# Nanobody mutants against a streptococcal GNAT acetyltransferase

A helical arginine, with three aromatic rings of the nanobody gathered around it, was the landmark of this site on a GNAT domain acetyltransferase from Streptococcus. Beside it lay a leucine and a loop rich in aspartates. The structures here were computed rather than measured, so every effect on binding is a prediction.

Target sequence: MVTITFDKSQNRSVAHDMTTEIGECTFVAKGNVWTINHTFVDKAYGGQGIARQLVDKIADHARLEGIKLAATCPYVVNLFDKTSDFDDVLAD

Starting nanobody: QLQLVESGGGLVQAGGSLRLSCTASGSVFAMGWFRQGPGKEREFVAYIRVGDGSTYYADSVKGRFTISRDNAKNTLYLQMNSLKSEDTAVYYCAAASDRSKGYGVWGKGTRVTVSS

Modelled complex:
């Protein structure tokens, strides 16, 4: 069972299978903007929507904290381009 | 200064329905519902973008909750169906006043209790 958690102290969301870390999504915080710069999911766990869940977790916390999101990571840049799910918090 | 006033909370049996309302006193870019259950952190429920009506829901409420907005009344709604005890929370309306801002305006909340 994969769980997704938010770790503000490390500026990332993290995916675990039990005690094993199998993915992460990291950001750099500057002012009122978090810029997502890295997304990783272990190849053994590919195709399960974990990368999307990692981004969703960051977005949930950005909403709660009044933060806007930007991206430099190619996966997230493409995700933000192809869906309106994050439009309430996208930085311009 | 933008203000948000929620209403419609109450006590309801599991499996029941409830409709929450939130009236905004001024212009908004996006509005959403958030909730905080007993002993839990506040969490996102749903949002609607005022300009194009785009909606998005947390996975825990998809298929059961519907967010909508009456633009003429400047009022946000949350229709909550098939309620579960896990939906027990104080529900907060929140708004981003323009595109450049995050959710910075919050209502005082309305309590929903789902009895089993």
């Amino acid at each position: 069972m994969v769980t997704i958690t938010f770790d503000k102290s490390q500026n990332r969301s993290v995916a675990h299978d039990m005690t094993t870390e199998i993915g992460e999504c990291t950001f750099v915080a500057k002012g009122n903007v978090w810029t997502i710069n890295h997304t990783f999911v272990d190849k053994a766990y590919g195709g399960q929507g974990i990368a999307r869940q990692l981004v969703d977790k960051i977005a949930d916390h950005a909403r709660l904290e009044g933060i806007k999101l930007a991206a430099t990571c190619p996966y997230v840049v493409n995700l933000f381009d192809k869906t309106s799910d994050f439009d309430d918090v996208l930085a311009d | 200064q933008l203000q948000l006033v929620e209403s419609g909370g109450g006590l309801v049996q599991a499996g029941g329905s409830l409709r929450l309302s939130c009236t905004a006193s001024g212009s908004v870019f996006a509005m959403g519902w958030f909730r905080q259950g007993p002993g839990k952190e506040r969490e996102f429920v749903a949002y609607i973008r005022v300009g194009d009506g785009s909606t998005y829901y947390a996975d825990s409420v998809k298929g059961r909750f519907t967010i909508s907005r009456d633009n003429a009344k400047n009022t946000l709604y949350l229709q909550m169906n098939s309620l579960k005890s896990e939906d027990t929370a104080v529900y907060y309306c929140a708004a981003a006043s323009d595109r450049s801002k995050g959710y910075g305006v919050w209502g005082k909340g309305t309590r929903v209790t789902v009895s089993s």

Numbering runs sequentially along each chain and follows no antibody scheme. At the start, nanobody Phe34, Phe44 and Tyr103 surrounded target Arg63, while Phe34 and Arg42 leaned on target Leu64. Nanobody Tyr47, Tyr56 and Tyr103 met the target's acidic loop, Ser84 to Val89. There, target Asp87 formed a salt bridge with nanobody Arg49 but also sat near the like charge of nanobody Asp52. Nanobody Arg99 reached target Lys68 and Asp92.

Each mutation was made in the nanobody, on the best design so far.

## p.Gly102Gln

Gly102, in CDR3, only grazed target Gly66 and Lys68. Applied to the starting design, p.Gly102Gln was predicted to disfavor binding strongly. The mutant could not be placed reliably on the target, so its contacts were unknown. Perhaps there was no room for a side chain.

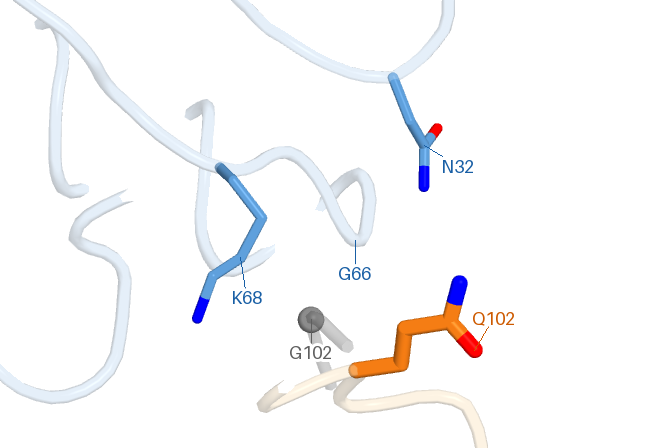
p.Gly102Gln laid onto the earlier pose, with the old side chain gray, the new one orange, and target Asn32, Gly66 and Lys68 blue. Only one of the repeated predictions is pictured each time, with dashes for its possible hydrogen bonds; the text follows the consensus of the predictions, so the two can differ.

## p.Tyr47Asn

Tyr47, at the entry to CDR2, hydrogen-bonded to the backbone of target Ser84 and lay against Asp85 and Asp88. In the model, p.Tyr47Asn seemed to diminish affinity sharply. No dependable pose emerged. Asparagine can hydrogen-bond, but it probably lacked the ring's reach and packing surface.

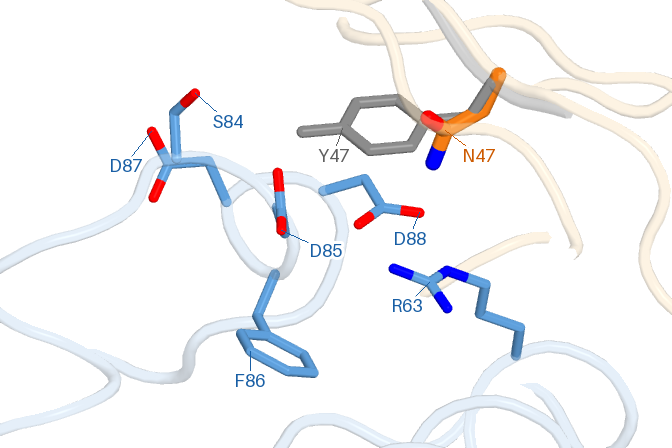
p.Tyr47Asn laid onto the earlier pose, with target Arg63 and Ser84 through Asp88.

## p.Gly102Glu

This mutation put an acid where Gly102 brushed target Gly66 and Lys68. For p.Gly102Glu, predicted binding to the target was much lower. The complex was poorly defined, despite a nearby lysine that might have paired with glutamate. Since neutral glutamine also failed, the position probably needed glycine's small size or backbone freedom.

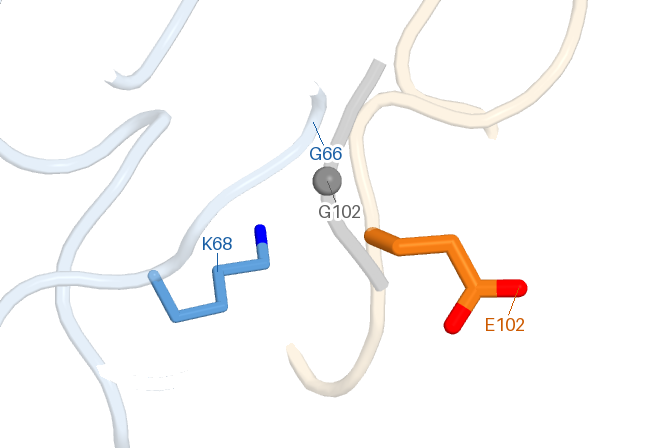
p.Gly102Glu beside target Gly66 and Lys68.

## p.Tyr47Lys

Here a positive charge replaced the ring that spanned target Ser84, Asp85 and Asp88. Applied to the best design so far, p.Tyr47Lys was computed to disfavor binding heavily. The mutant found no convincing pose. Together with the asparagine result, this suggested that tyrosine's shape and hydrogen bond mattered more than matching the loop's charge.

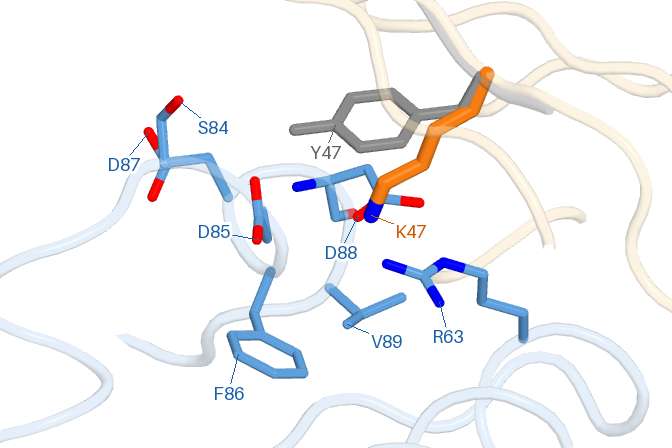
p.Tyr47Lys laid onto the earlier pose, with target Arg63 and Ser84 through Val89.

## p.Tyr103Asn

Tyr103, in CDR3, rested on target Arg63, Asp88 and Val89 and hydrogen-bonded to Asp88. The p.Tyr103Asn mutation seemed to diminish predicted affinity greatly. The nanobody's placement became uncertain. Tyrosine had touched both helix and loop, a span that a short amide presumably could not cover.

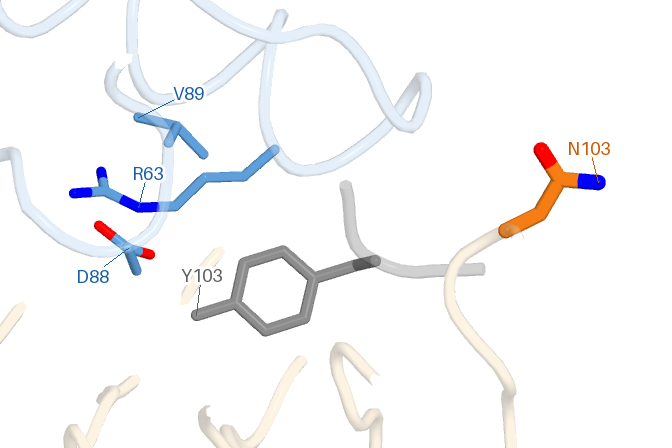
p.Tyr103Asn laid onto the earlier pose, with target Arg63, Asp88 and Val89.

## p.Ser100Tyr

Ser100, also in CDR3, made only glancing contact with target Lys68. For p.Ser100Tyr, modeled binding was far lower, and the starting design remained the best so far. There was no trustworthy pose to inspect, but the large ring may have crowded the interface or disturbed CDR3.

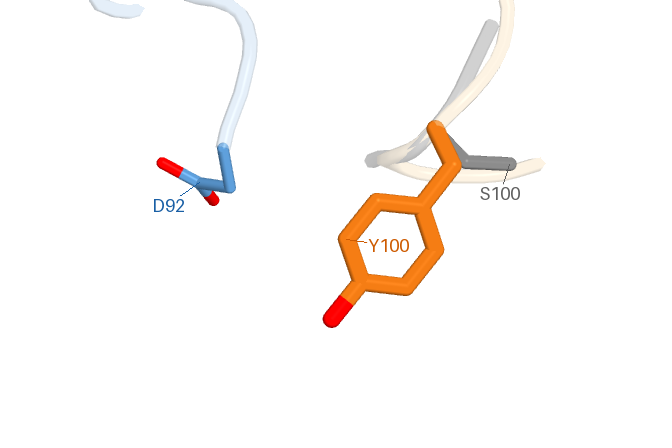
p.Ser100Tyr laid onto the earlier pose, with target Asp92.

## p.Ser54Arg

Ser54, in CDR2, scarcely reached target Ser84. Applied to the best design so far, p.Ser54Arg was predicted to favor binding, and it was carried forward.

Arg54 lay against target Ser84 and formed a salt bridge with Asp87. Elsewhere, nanobody Phe29 settled onto target Asp88 and nanobody Trp106 onto target Leu64, while nanobody Asp52 no longer sat close to Asp87. A long, positive side chain probably suited this edge of the acidic loop, though the added packing and eased repulsion may also have contributed.

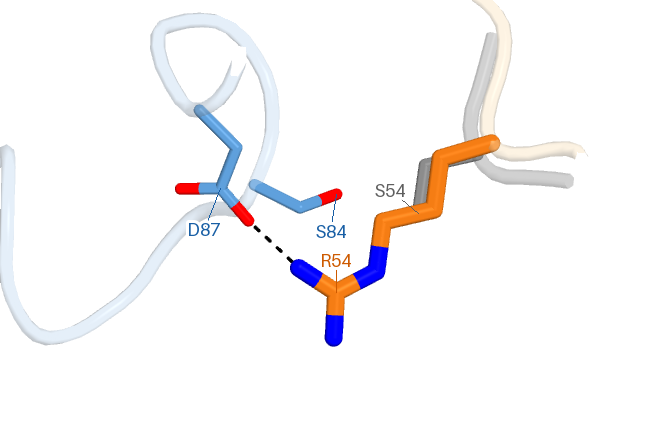
p.Ser54Arg beside target Ser84 and Asp87.

## p.Phe29Tyr

Phe29, in CDR1, now rested on target Asp88. The p.Phe29Tyr mutation seemed to leave predicted affinity intact, and it was not kept. Tyr29 only skimmed target Asp87 and Asp88. The added hydroxyl was apparently tolerated without finding a useful partner.

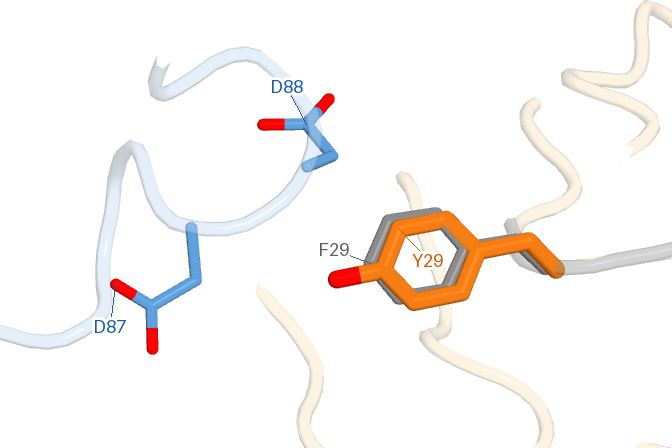
p.Phe29Tyr beside target Asp87 and Asp88.

## p.Tyr56Trp

Nanobody Tyr56, at the far end of CDR2, lay against target Asp85. For p.Tyr56Trp, computed binding was much lower. No reliable complex was obtained. The broader indole may have been too large to fit beside the acidic loop.

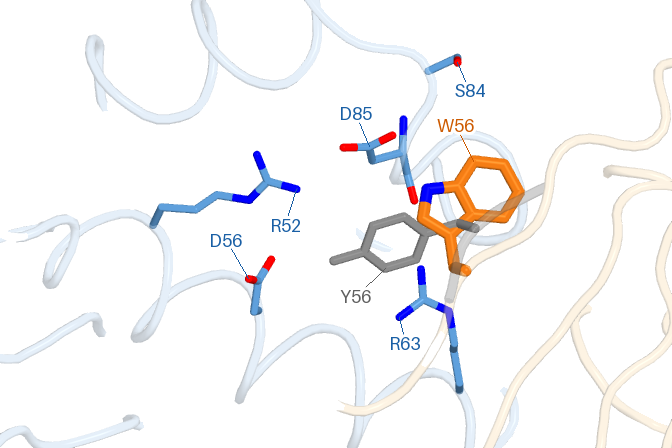
p.Tyr56Trp with target Arg52, Asp56, Arg63, Ser84 and Asp85.

## p.Ala30Tyr

Ala30, in CDR1, lightly touched target Asp88. Applied to the best design so far, p.Ala30Tyr was predicted to be binding-neutral, so alanine stayed.

Tyr30 packed against target Asp87 and Asp88 and hydrogen-bonded to the Asp87 backbone, and nanobody Tyr56 gained a hydrogen bond to target Arg52. In exchange, nanobody Phe29 came off Asp88, Tyr103 came off Val89, and Tyr47 lost a hydrogen bond it had by then formed with the Asp87 backbone. The gains and losses plausibly canceled.

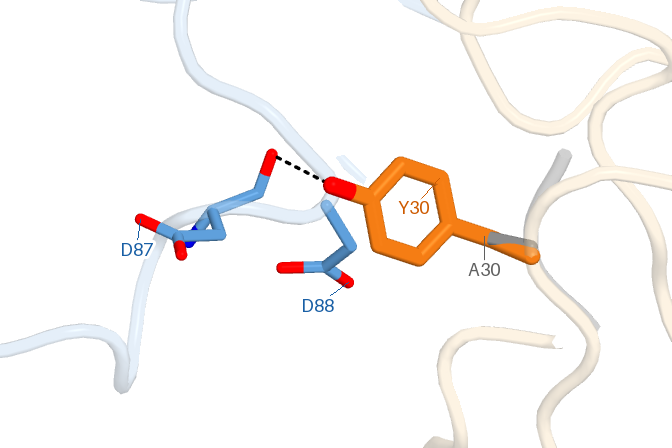
p.Ala30Tyr beside target Asp87 and Asp88.

## p.Arg99Glu

Arg99, in CDR3, hydrogen-bonded through its backbone to target Lys68 and formed a salt bridge with Asp92. In the model, p.Arg99Glu seemed to diminish affinity severely. The mutant had no well-defined pose. Reversing the charge probably turned attraction into repulsion at this largely acidic site.

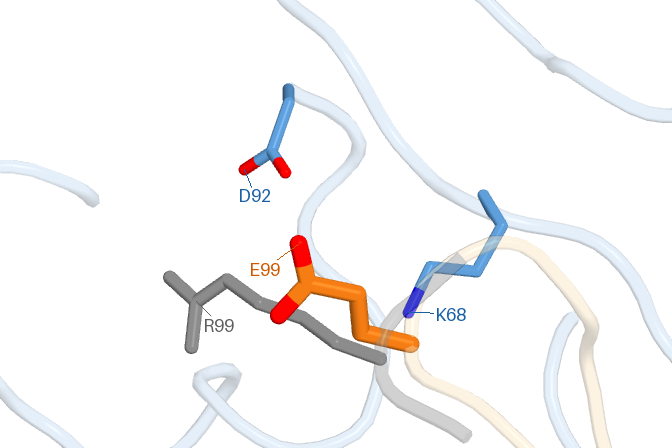
p.Arg99Glu laid onto the earlier pose, with target Lys68 and Asp92.

## p.Ala30Arg

This mutation put a long cation where Ala30 just met target Asp88. For p.Ala30Arg, predicted binding was far lower. The nanobody could not be positioned with confidence, leaving no contacts to explain the loss. Size alone was an unlikely cause, because tyrosine had been tolerated, and the nearby aspartates were evidently not enough to make arginine suitable.

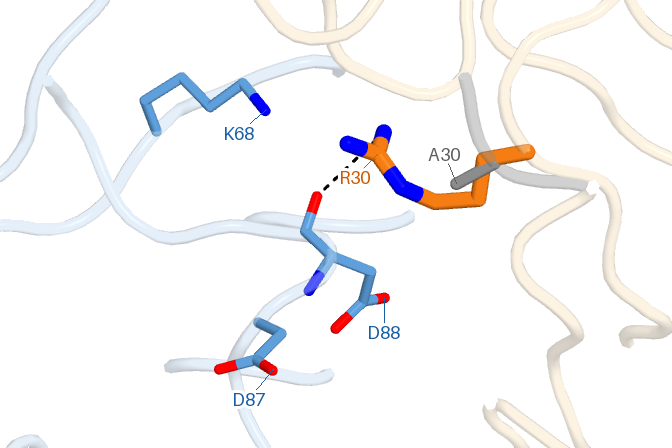
p.Ala30Arg with target Lys68, Asp87 and Asp88.

## p.Ser100Asp

Ser100 now brushed target Asn32 and Lys68. Applied to the best design so far, p.Ser100Asp was computed to be binding-neutral and was not retained. Aspartate made the same faint contacts, with no salt bridge to the lysine. Set beside the tyrosine result, this suggested that size mattered more than charge here.

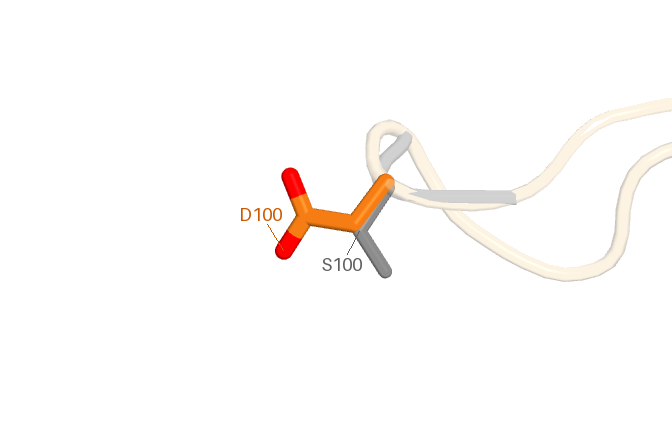
p.Ser100Asp, with no target residue close enough to be drawn.

## p.Tyr56Asn

Here a small amide replaced the nanobody ring that leaned on target Asp85. The p.Tyr56Asn mutation seemed to enhance predicted affinity greatly, and it was carried forward alongside p.Ser54Arg.

Asn56 still packed against Asp85 and added a hydrogen bond to its backbone. Nanobody Arg49 also gained a hydrogen bond to the backbone of target Asp87, while nanobody Arg99 lost its salt bridge to target Asp92. With tryptophan worse than tyrosine and asparagine better, the likely explanation was that a compact polar side chain let CDR2 fit more closely against the target's main chain.

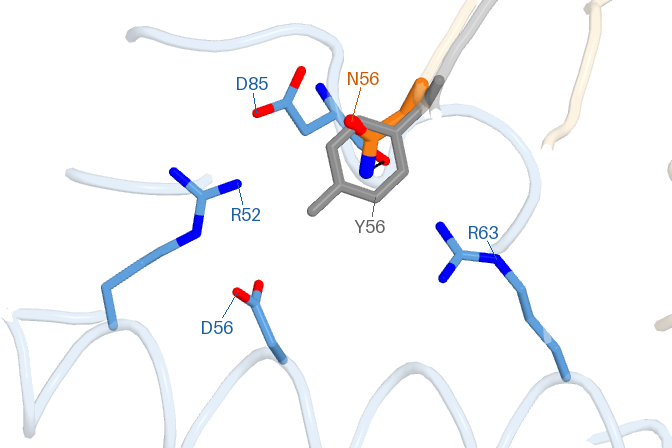
p.Tyr56Asn with target Arg52, Asp56, Arg63 and Asp85.

## p.Arg54Ser

Arg54 lay against target Ser84 and Asp87 and formed a salt bridge with the latter. This mutation restored serine with Asn56 in place. For p.Arg54Ser, modeled binding was much lower. No credible pose remained, although the starting design had found one with serine here. The arrangement with Asn56 therefore appeared to depend on the arginine's hold on the loop.

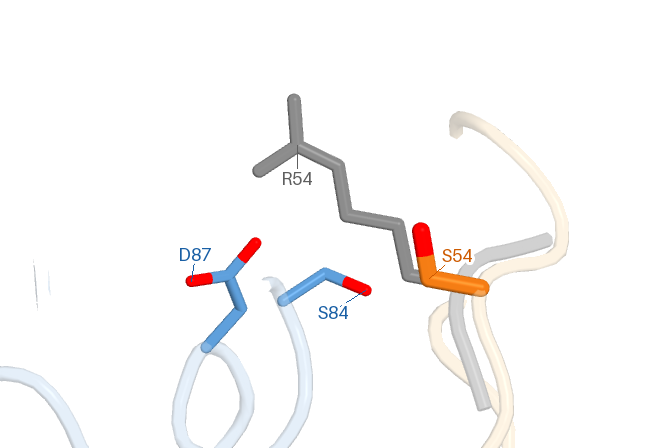
p.Arg54Ser beside target Ser84 and Asp87.

## p.Phe29Asn

The ring of Phe29 sat against target Asp88. Applied to the best design so far, p.Phe29Asn was predicted to disfavor binding strongly. The mutant's position on the target was unresolved. Since tyrosine had been tolerated in the earlier background, an aromatic ring probably mattered, either for covering the target loop or for shaping CDR1.

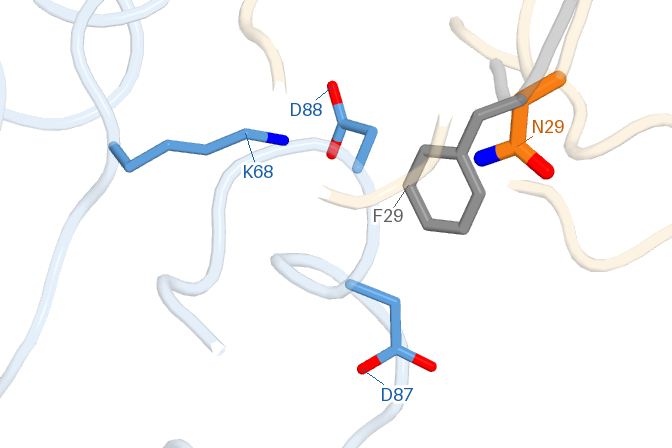
p.Phe29Asn with target Lys68, Asp87 and Asp88.

## p.Val28Thr

Val28, in CDR1, had no consistent contact with the target. The p.Val28Thr mutation seemed to leave computed affinity intact, and valine was kept. Threonine made no lasting contact either. Swapping similarly shaped side chains outside the interface presumably changed little.

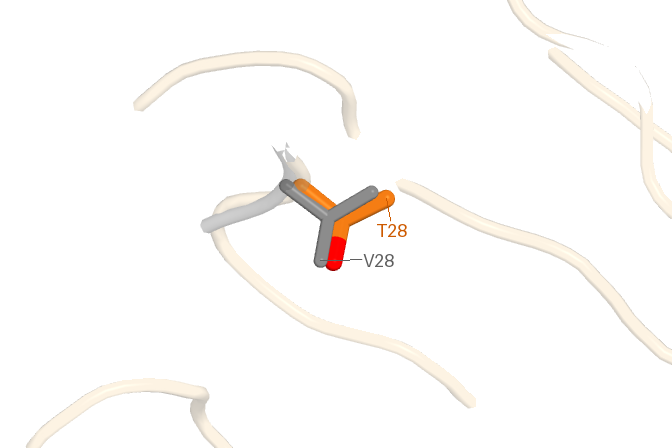
p.Val28Thr, with no target residue near enough to be drawn.

## The best design and what the target wants

The best design overall was p.Ser54Arg/p.Tyr56Asn. Its predicted binding ranked far above that of the start, although confidence in its modeled interface was only moderate.

Final nanobody: QLQLVESGGGLVQAGGSLRLSCTASGSVFAMGWFRQGPGKEREFVAYIRVGDGRTNYADSVKGRFTISRDNAKNTLYLQMNSLKSEDTAVYYCAAASDRSKGYGVWGKGTRVTVSS

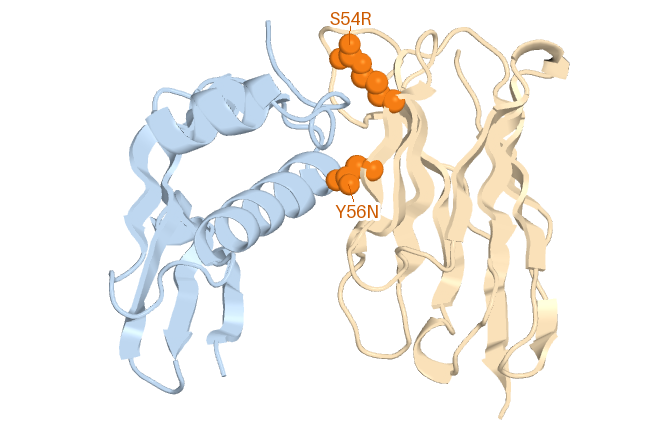
The whole final complex, with the target pale blue, the nanobody pale orange and the side chains of p.Ser54Arg/p.Tyr56Asn as orange spheres.

Along the target's acidic loop, the predictions favored a distinct chemistry at each nanobody position: a long cation at 54 to pair with Asp87, a compact amide at 56 to bond with the Asp85 backbone, and an aromatic ring at 29 beside Asp88. They favored tyrosine at 47, which in the final model bonded to the backbone of target Ser84 and Asp87. Nanobody Arg49 also held the Asp87 backbone, so much of the loop's recognition ran through its main chain.

Between loop and helix, they favored tyrosine at 103, joining target Arg63 to Asp88 and Val89. Nanobody Phe34, Arg42, Phe44 and Trp106 covered the patch formed by target Arg63 and Leu64, but none was varied. Nor was nanobody Asp59, which ended up near the like charge of target Asp56.

Elsewhere in CDR3, the predictions preferred glycine at 102, a small residue at 100, and arginine over glutamate at 99, even though the final model lacked the salt bridge to target Asp92. They argued against trading the rings at 29, 47 and 103 for a short amide, and against adding much bulk at 56, 100 or 102. They also gave no support to adding positive charge wherever the target was acidic: lysine at 47 and arginine at 30 were strongly disfavored, and an added cation helped only at 54.